# Mutating an antibody Fv against a putative DNA-binding protein from Oscillospiraceae

Target sequence: MPAIMNHKIGRLLAIRLGPGEDLLRGILESCQKYDFQNAALLSGIGSLKEVRIFNECLMSTTGEEIVYGYDQEPRAWGGRQGVMELCSVKGTVYTSPNGKSTHDLHVAFSNSAGTVLGGRLAEGSLVNLTAEIVIGELL

Starting Fv: VH: QVQLQQSGAELVKPGASVKISCKASGYTSEFVFFNWVKQRPGKGLEWIGQILLLNGRTNYNGKFKGKATLTADKSSSTAYMQFSSLTSEDSAVYFCARSEPVGPSGFDYWGQGTTLTVSS VL: DIQMTQTTSSLSASLGDRVSISCRASQDVKKALNWYQQKPDGTVKLLIHYASKLHSGVPSRFSGSGFGTDYSLTITNLEQEDIATYFCQQDDSSPLTFGAGTKLEIK

The target was a predicted DNA-binding protein with a PD1-like DNA-binding motif, possibly represented by a single domain. The site comprised helical residues L24, R25, L28, E29, Q32 and K33, strand residues G99, K100, S101 and H103, and loop residues D35, Q37, N98 and E123. All structures and statements about binding came from computed predictions, with nothing measured.

Numbering was sequential along each chain, and binder residues are marked VH or VL. Each candidate was built on and compared with the reference, the best design up to that point. Its mutations were carried forward only if it became the new reference.

## Candidate 1

This candidate combined VH L52→S, VH S99→D and VL K31→R. VH L52 had packed against target Q32, while the other two had no steady target contact.

The result was a large predicted loss, and no reliable complex was modelled. Serine may have given up packing while being too short to hydrogen-bond in its place, although the other mutations could also have contributed.

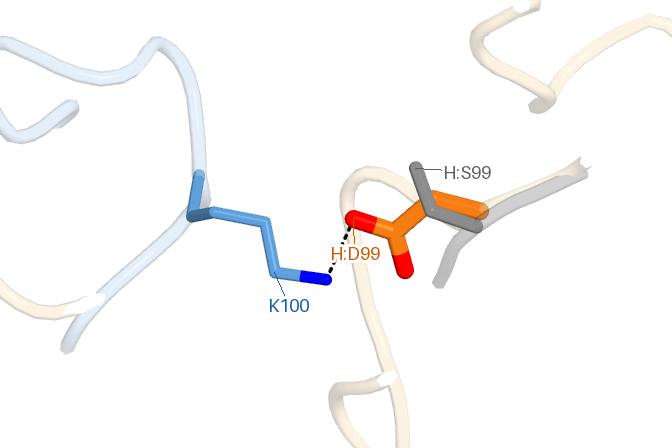
VH S99→D near target K100, with the old side chain in gray, the new one in orange and target residues in blue. In every panel, a dashed line is a polar contact in that particular model; some don't hold up in repeat predictions, and the text doesn't count them.

## Candidate 2

The mutations were VH F31→K, VH L52→M and VH S105→N. VH F31 had rested on target L28, E29 and Q32, VH L52 had packed on target Q32, and VH S105 had grazed target K100.

The candidate underperformed badly in silico, and its position on the target was uncertain. Replacing a flat ring with a flexible, charged chain plausibly cost packing against the helix.

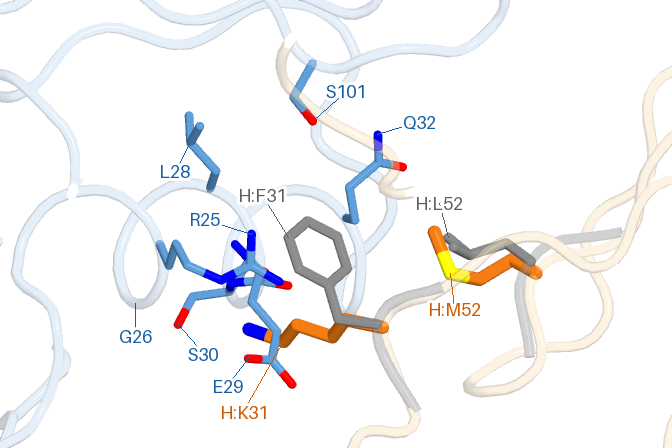
VH F31→K and VH L52→M, overlaid on the reference pose near target L28, E29 and Q32.

## Candidate 3

VH R57→Y replaced an arginine that hydrogen-bonded to target Q32. VL S93→N altered a residue in slight contact with target N98.

The pair was predicted to be very harmful and gave no dependable binding geometry. Tyrosine lacks arginine's charge and flexibility, which may have mattered beside the target's polar residues.

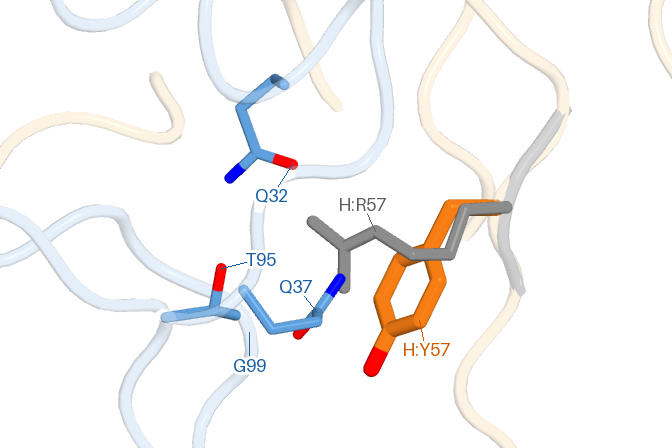
VH R57→Y, overlaid on the reference pose near target Q32 and Q37.

## Candidate 4

VH F31→W, VH F33→D and VH L54→E changed three packing residues. VH F31 had covered target L28, E29 and Q32, VH F33 had lain on target G99, and VH L54 had met target Q32 and K33.

Binding was predicted to weaken sharply, and the complex could not be placed with confidence. Two new carboxylates may have been costly to shield from water, or tryptophan may have been too bulky.

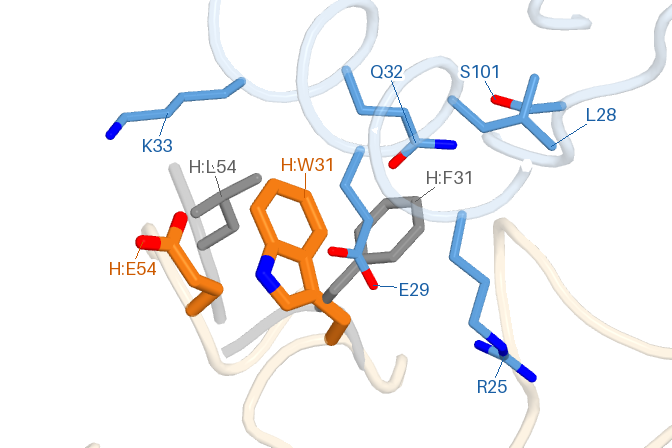
VH F31→W and VH L54→E, with target L28, E29, Q32 and K33.

## Candidate 5

VH F31→V, VH L52→I and VH L54→R were introduced together. All three original residues had packed on target Q32, with VH F31 also reaching target L28 and E29, and VH L54 reaching target K33.

The set was predicted to be damaging and left the pose unresolved. Valine offers less surface than phenylalanine, and arginine might have been repelled by target K33.

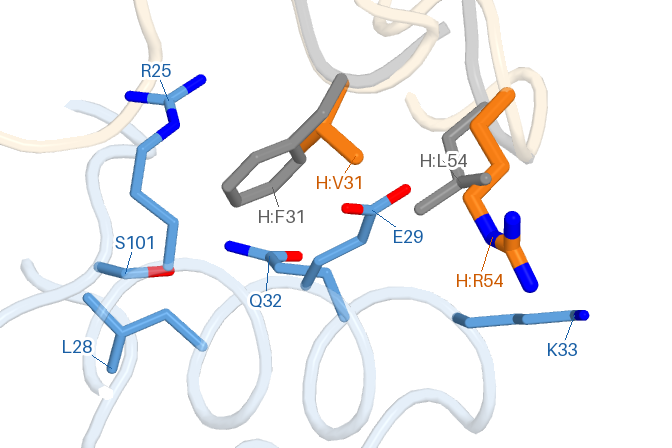
VH F31→V and VH L54→R, overlaid on the reference pose near target E29, Q32 and K33.

## Candidate 6

VH F33→Q replaced the ring lying on target G99, and VH L54→Q replaced the leucine against target Q32 and K33.

This candidate outperformed the reference in silico and replaced it. VH Q54 packed on target K33, while VH Q33 only brushed target N98 and G99. VH F31 exchanged its contact with target L28 for one with target K33. New hydrogen bonds joined VH N55 to the target K33 backbone and the VH E100 backbone to target K100. Neutral amides may have suited this polar surface and let the loops settle differently, but neither mutation could be credited alone.

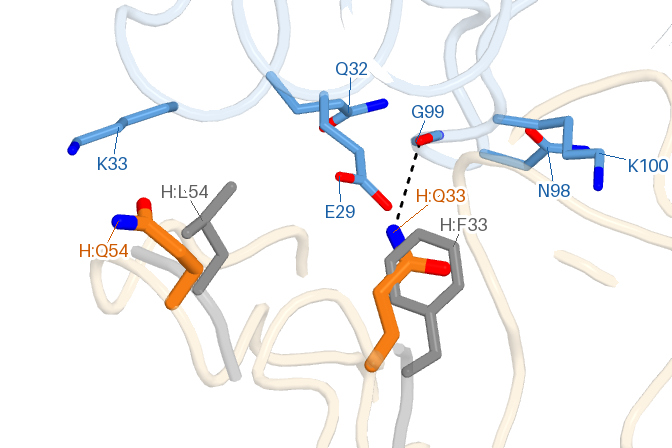
VH L54→Q and VH F33→Q, with target Q32, K33, N98 and G99.

## Candidate 7

The mutations were VH N55→Q, VH V102→W and VL L96→R. VH N55 had hydrogen-bonded to target D35 and the backbone of target Q32 and K33. VH V102 had packed on target L28 and E29, its backbone bonding to target R25. VL L96 had packed on target N98.

A large predicted loss followed, with no trustworthy pose. All three replacements were larger and may have crowded close contacts, and the longer amide could have misaligned the hydrogen bonds.

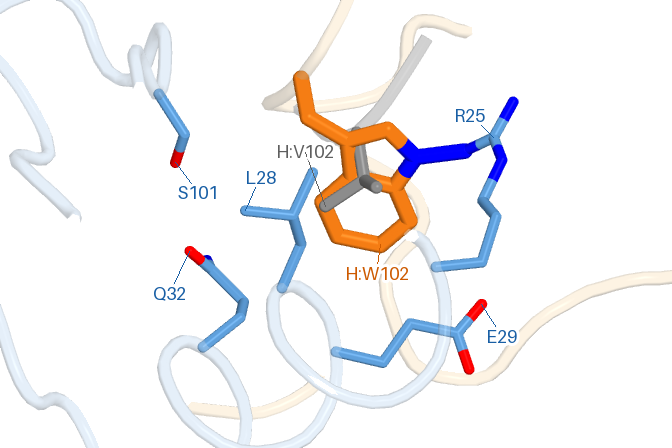
VH V102→W, with target R25, L28, E29 and Q32.

## Candidate 8

VH Q33→F was combined with VH G103→L and VL S93→D. VH Q33 had lightly touched target N98 and G99, the VH G103 backbone had hydrogen-bonded to target K100, and VL S93 had no steady contact.

The combination was predicted to be strongly damaging. VH F33 packed on target G99, VH L103 formed a backbone-to-backbone hydrogen bond with target S101, and VL D93 grazed target P97. Target K100 gained bonds to VH S105 and VL D91. However, the backbone bonds from VH E100 to target K100 and from VH V102 to target R25 disappeared, as did VL S94 packing on target P97. CDR-H3 had apparently shifted without giving the leucine a surface to pack on.

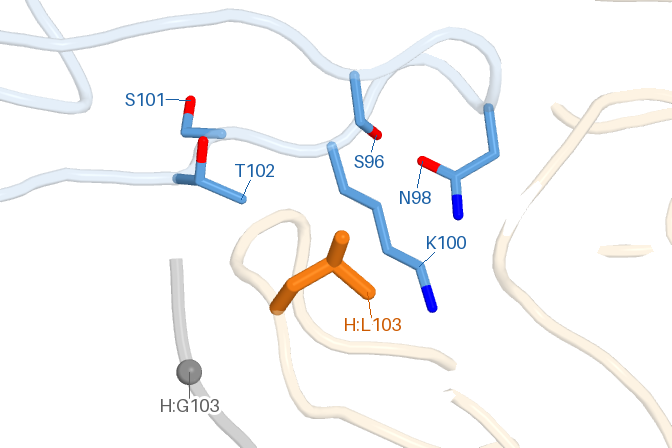
VH G103→L near target K100 and S101, with the earlier binder overlaid on the new pose.

## Candidate 9

VH R57→Q replaced a residue that hydrogen-bonded to target Q32 and formed a salt bridge with target D35. VH G103→E replaced the glycine whose backbone bonded to target K100.

These mutations were predicted to weaken binding greatly, and no convincing complex emerged. Glutamine could not preserve the salt bridge, and glutamate may have been poorly accommodated in CDR-H3.

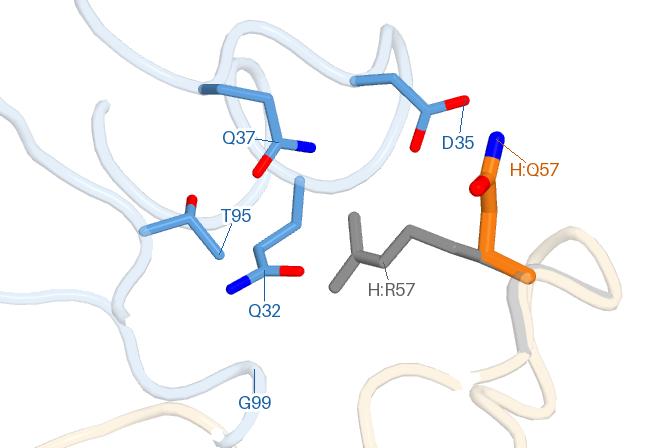
VH R57→Q, overlaid on the reference pose near target Q32, D35 and Q37.

## Candidate 10

VH F31→D altered the ring against target E29, Q32 and K33. VH R57→T altered the partner of target Q32 and D35.

In silico, the candidate underperformed by a wide margin and lacked a well-defined pose. Aspartate may have been repelled by target E29, while threonine had neither the reach nor the charge for a salt bridge.

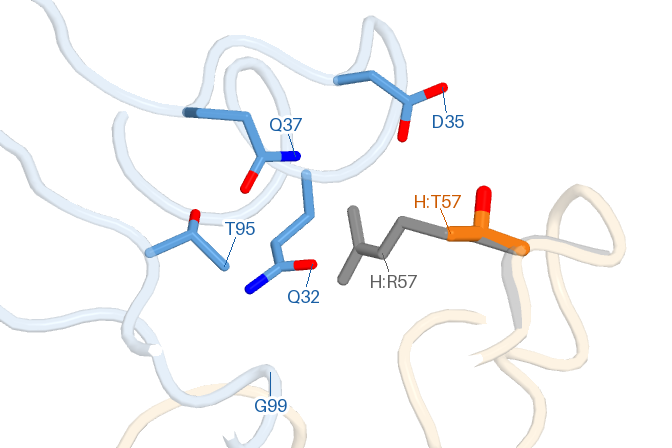
VH R57→T, overlaid on the reference pose near target Q32, D35 and Q37.

## Candidate 11

This candidate carried VH L52→N, VH G103→L and VL S93→D. In the reference, VH L52 only grazed target Q32, the VH G103 backbone bonded to target K100, and VL S93 had no steady partner.

The outcome was a predicted loss. VH N52 hydrogen-bonded to target Q32, VH L103 packed on target L24, R25, L28 and E123, and VL D93 brushed target P97. VL D91 also gained a salt bridge with target K100. Hydrogen bonds were lost from VH N55 to target K33, VH R57 to target Q32, and VH E100 to target K100. These losses may have outweighed the new contacts.

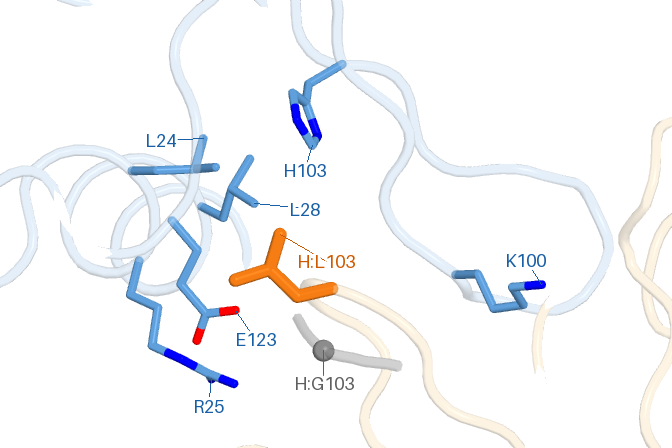
VH G103→L, with target L24, R25, L28 and E123.

## Candidate 12

The mutations were VH N59→D, VL S94→D and VL L96→F. VH N59 had hydrogen-bonded to the target P97 backbone, VL S94 had packed on that proline, and VL L96 had packed on target N98.

The trio was predicted to be highly harmful, with no reliable placement of the Fv. Aspartate cannot donate a hydrogen bond as asparagine does, and two acids beside this uncharged turn may have repelled each other.

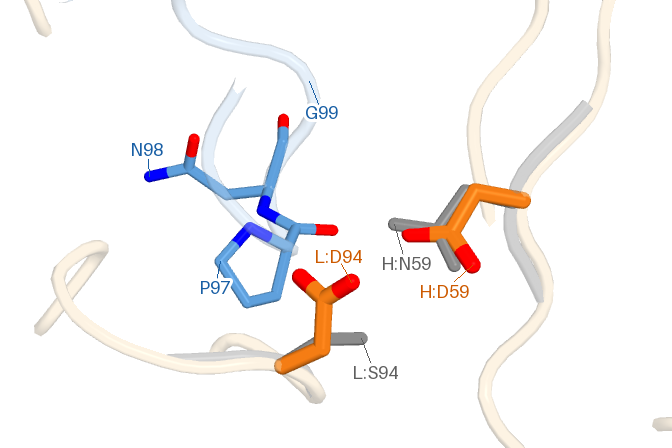
VH N59→D and VL S94→D, overlaid on the reference pose near target P97, N98 and G99.

## Candidate 13

VH Q33→F and VH G103→L were paired. The glutamine had skimmed target N98 and G99, and the glycine backbone had bonded to target K100.

The predicted loss was large, and the pose was uncertain. VL S93→D was therefore not required for a loss like that of candidate 8. The two VH mutations apparently fitted this reference poorly in combination, though no contacts were available to explain why.

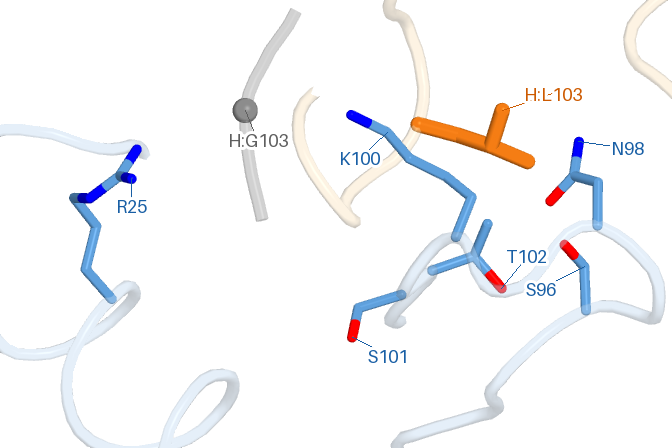
VH G103→L, overlaid on the reference pose near target R25, K100 and S101.

## Candidate 14

VH R57→K, VH P101→S and VH G103→L were combined. VH R57 had engaged target Q32 and D35. VH P101 had packed on target Q32 and bonded backbone-to-backbone with target S101, and the VH G103 backbone had bonded to target K100.

The set was predicted to be advantageous and became the reference. VH S101 hydrogen-bonded to target Q32 through both backbone and side chain, VH L103 packed on target L24, R25, L28 and E123, and VH K57 merely grazed target Q37. VH L52 and VH V102 gained packing on target Q32 as VH F31 lost it, and the bonds from VH N55 to target K33 and VH E100 to target K100 disappeared. Serine has the hydroxyl, backbone NH and flexibility that proline lacks, so it may have anchored the loop while the leucine packed. Its contribution was not isolated.

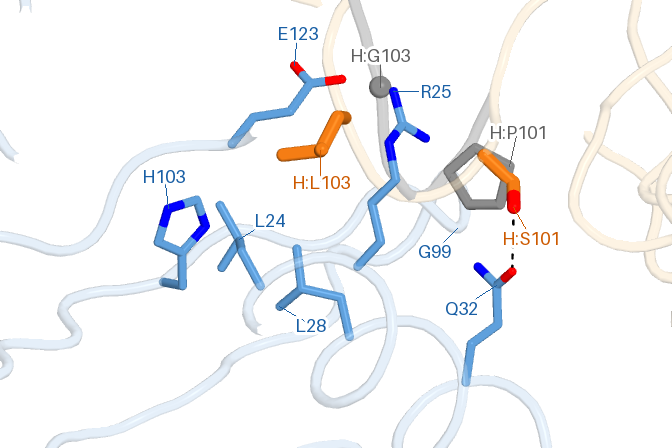
VH G103→L and VH P101→S, with target L24, R25, L28, Q32 and E123.

## Candidate 15

The mutations were VH Q54→Y, VH V102→F and VH L103→G. VH Q54 had lightly touched target Q32 and K33, VH V102 had packed on target L28, E29 and Q32, and VH L103 had covered target L24, R25, L28 and E123.

Predicted binding weakened markedly, and no clear pose was obtained. Glycine removed the leucine's packing surface, and phenylalanine may have overfilled the valine's space, as tryptophan might have in candidate 7.

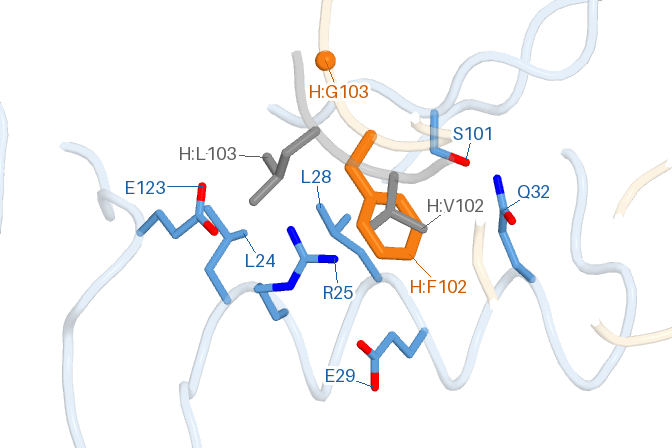
VH V102→F and VH L103→G, with target L24, R25, L28, E29, Q32 and E123.

## Candidate 16

VH Q33→F was combined with VH L52→N and VL A32→D. VH Q33 had grazed target G99, VH L52 had packed on target Q32, and VL A32 had no steady contact.

These mutations were predicted to be helpful and were carried forward. VH N52 hydrogen-bonded to target Q32, VL D32 formed a salt bridge with target K100, and VH N59 gained a hydrogen bond to the target N98 backbone. VH F33 touched target G99 only lightly. The new polar pairings plausibly explained the gain, although none was tested alone.

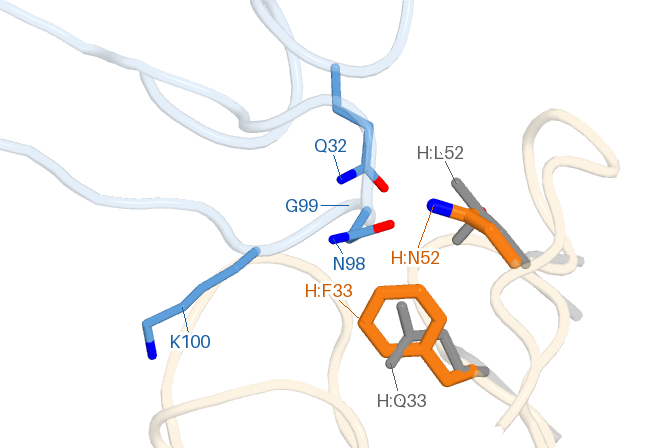
VH L52→N and VH Q33→F, with target Q32, N98, G99 and K100.

## Final design and what the target favored

Candidate 16 was the best design overall, with a confidently modelled interface and a large predicted gain over the start. Its net mutations were VH L52→N, L54→Q, R57→K, P101→S and G103→L, together with VL A32→D.

Final Fv: VH: QVQLQQSGAELVKPGASVKISCKASGYTSEFVFFNWVKQRPGKGLEWIGQINLQNGKTNYNGKFKGKATLTADKSSSTAYMQFSSLTSEDSAVYFCARSESVLPSGFDYWGQGTTLTVSS VL: DIQMTQTTSSLSASLGDRVSISCRASQDVKKDLNWYQQKPDGTVKLLIHYASKLHSGVPSRFSGSGFGTDYSLTITNLEQEDIATYFCQQDDSSPLTFGAGTKLEIK

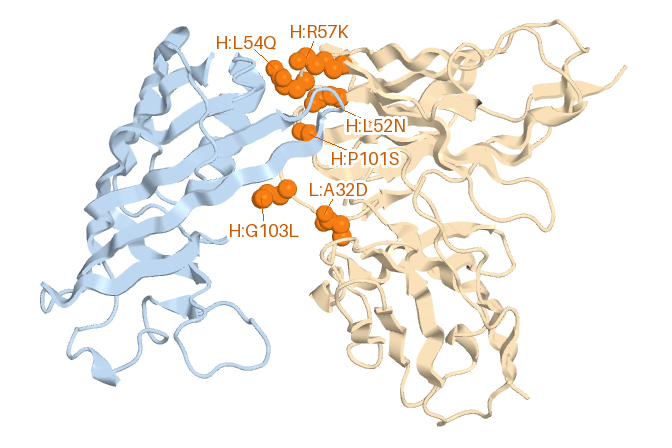
The final complex, with the target in pale blue, the binder in pale orange and side chains differing from the start as orange spheres.

The predictions favored aliphatic packing around target L28, supplied by a compact valine at VH 102 and a leucine at VH 103. VH F31 packed against target E29 and K33, and the neutral VH Q54 also met target K33. Target Q32 was served by small hydrogen-bonding residues, VH N52 and VH S101, while VH N59 bonded to the target N98 backbone. Complementary charges completed the interface: VH E100 with target R25, VH K57 with target D35, and VL D32 with target K100.

The predictions disfavored candidates that replaced VH F31, put an aromatic residue at VH 102, removed the positive charge at VH 57, placed a charge at VH 54, or added acids near target P97. Because mutations always came in groups, these patterns remained inferences. VH N52 and VH L103 each appeared in both predicted gains and losses, which suggested that their new contacts helped only when the surrounding loops accommodated them.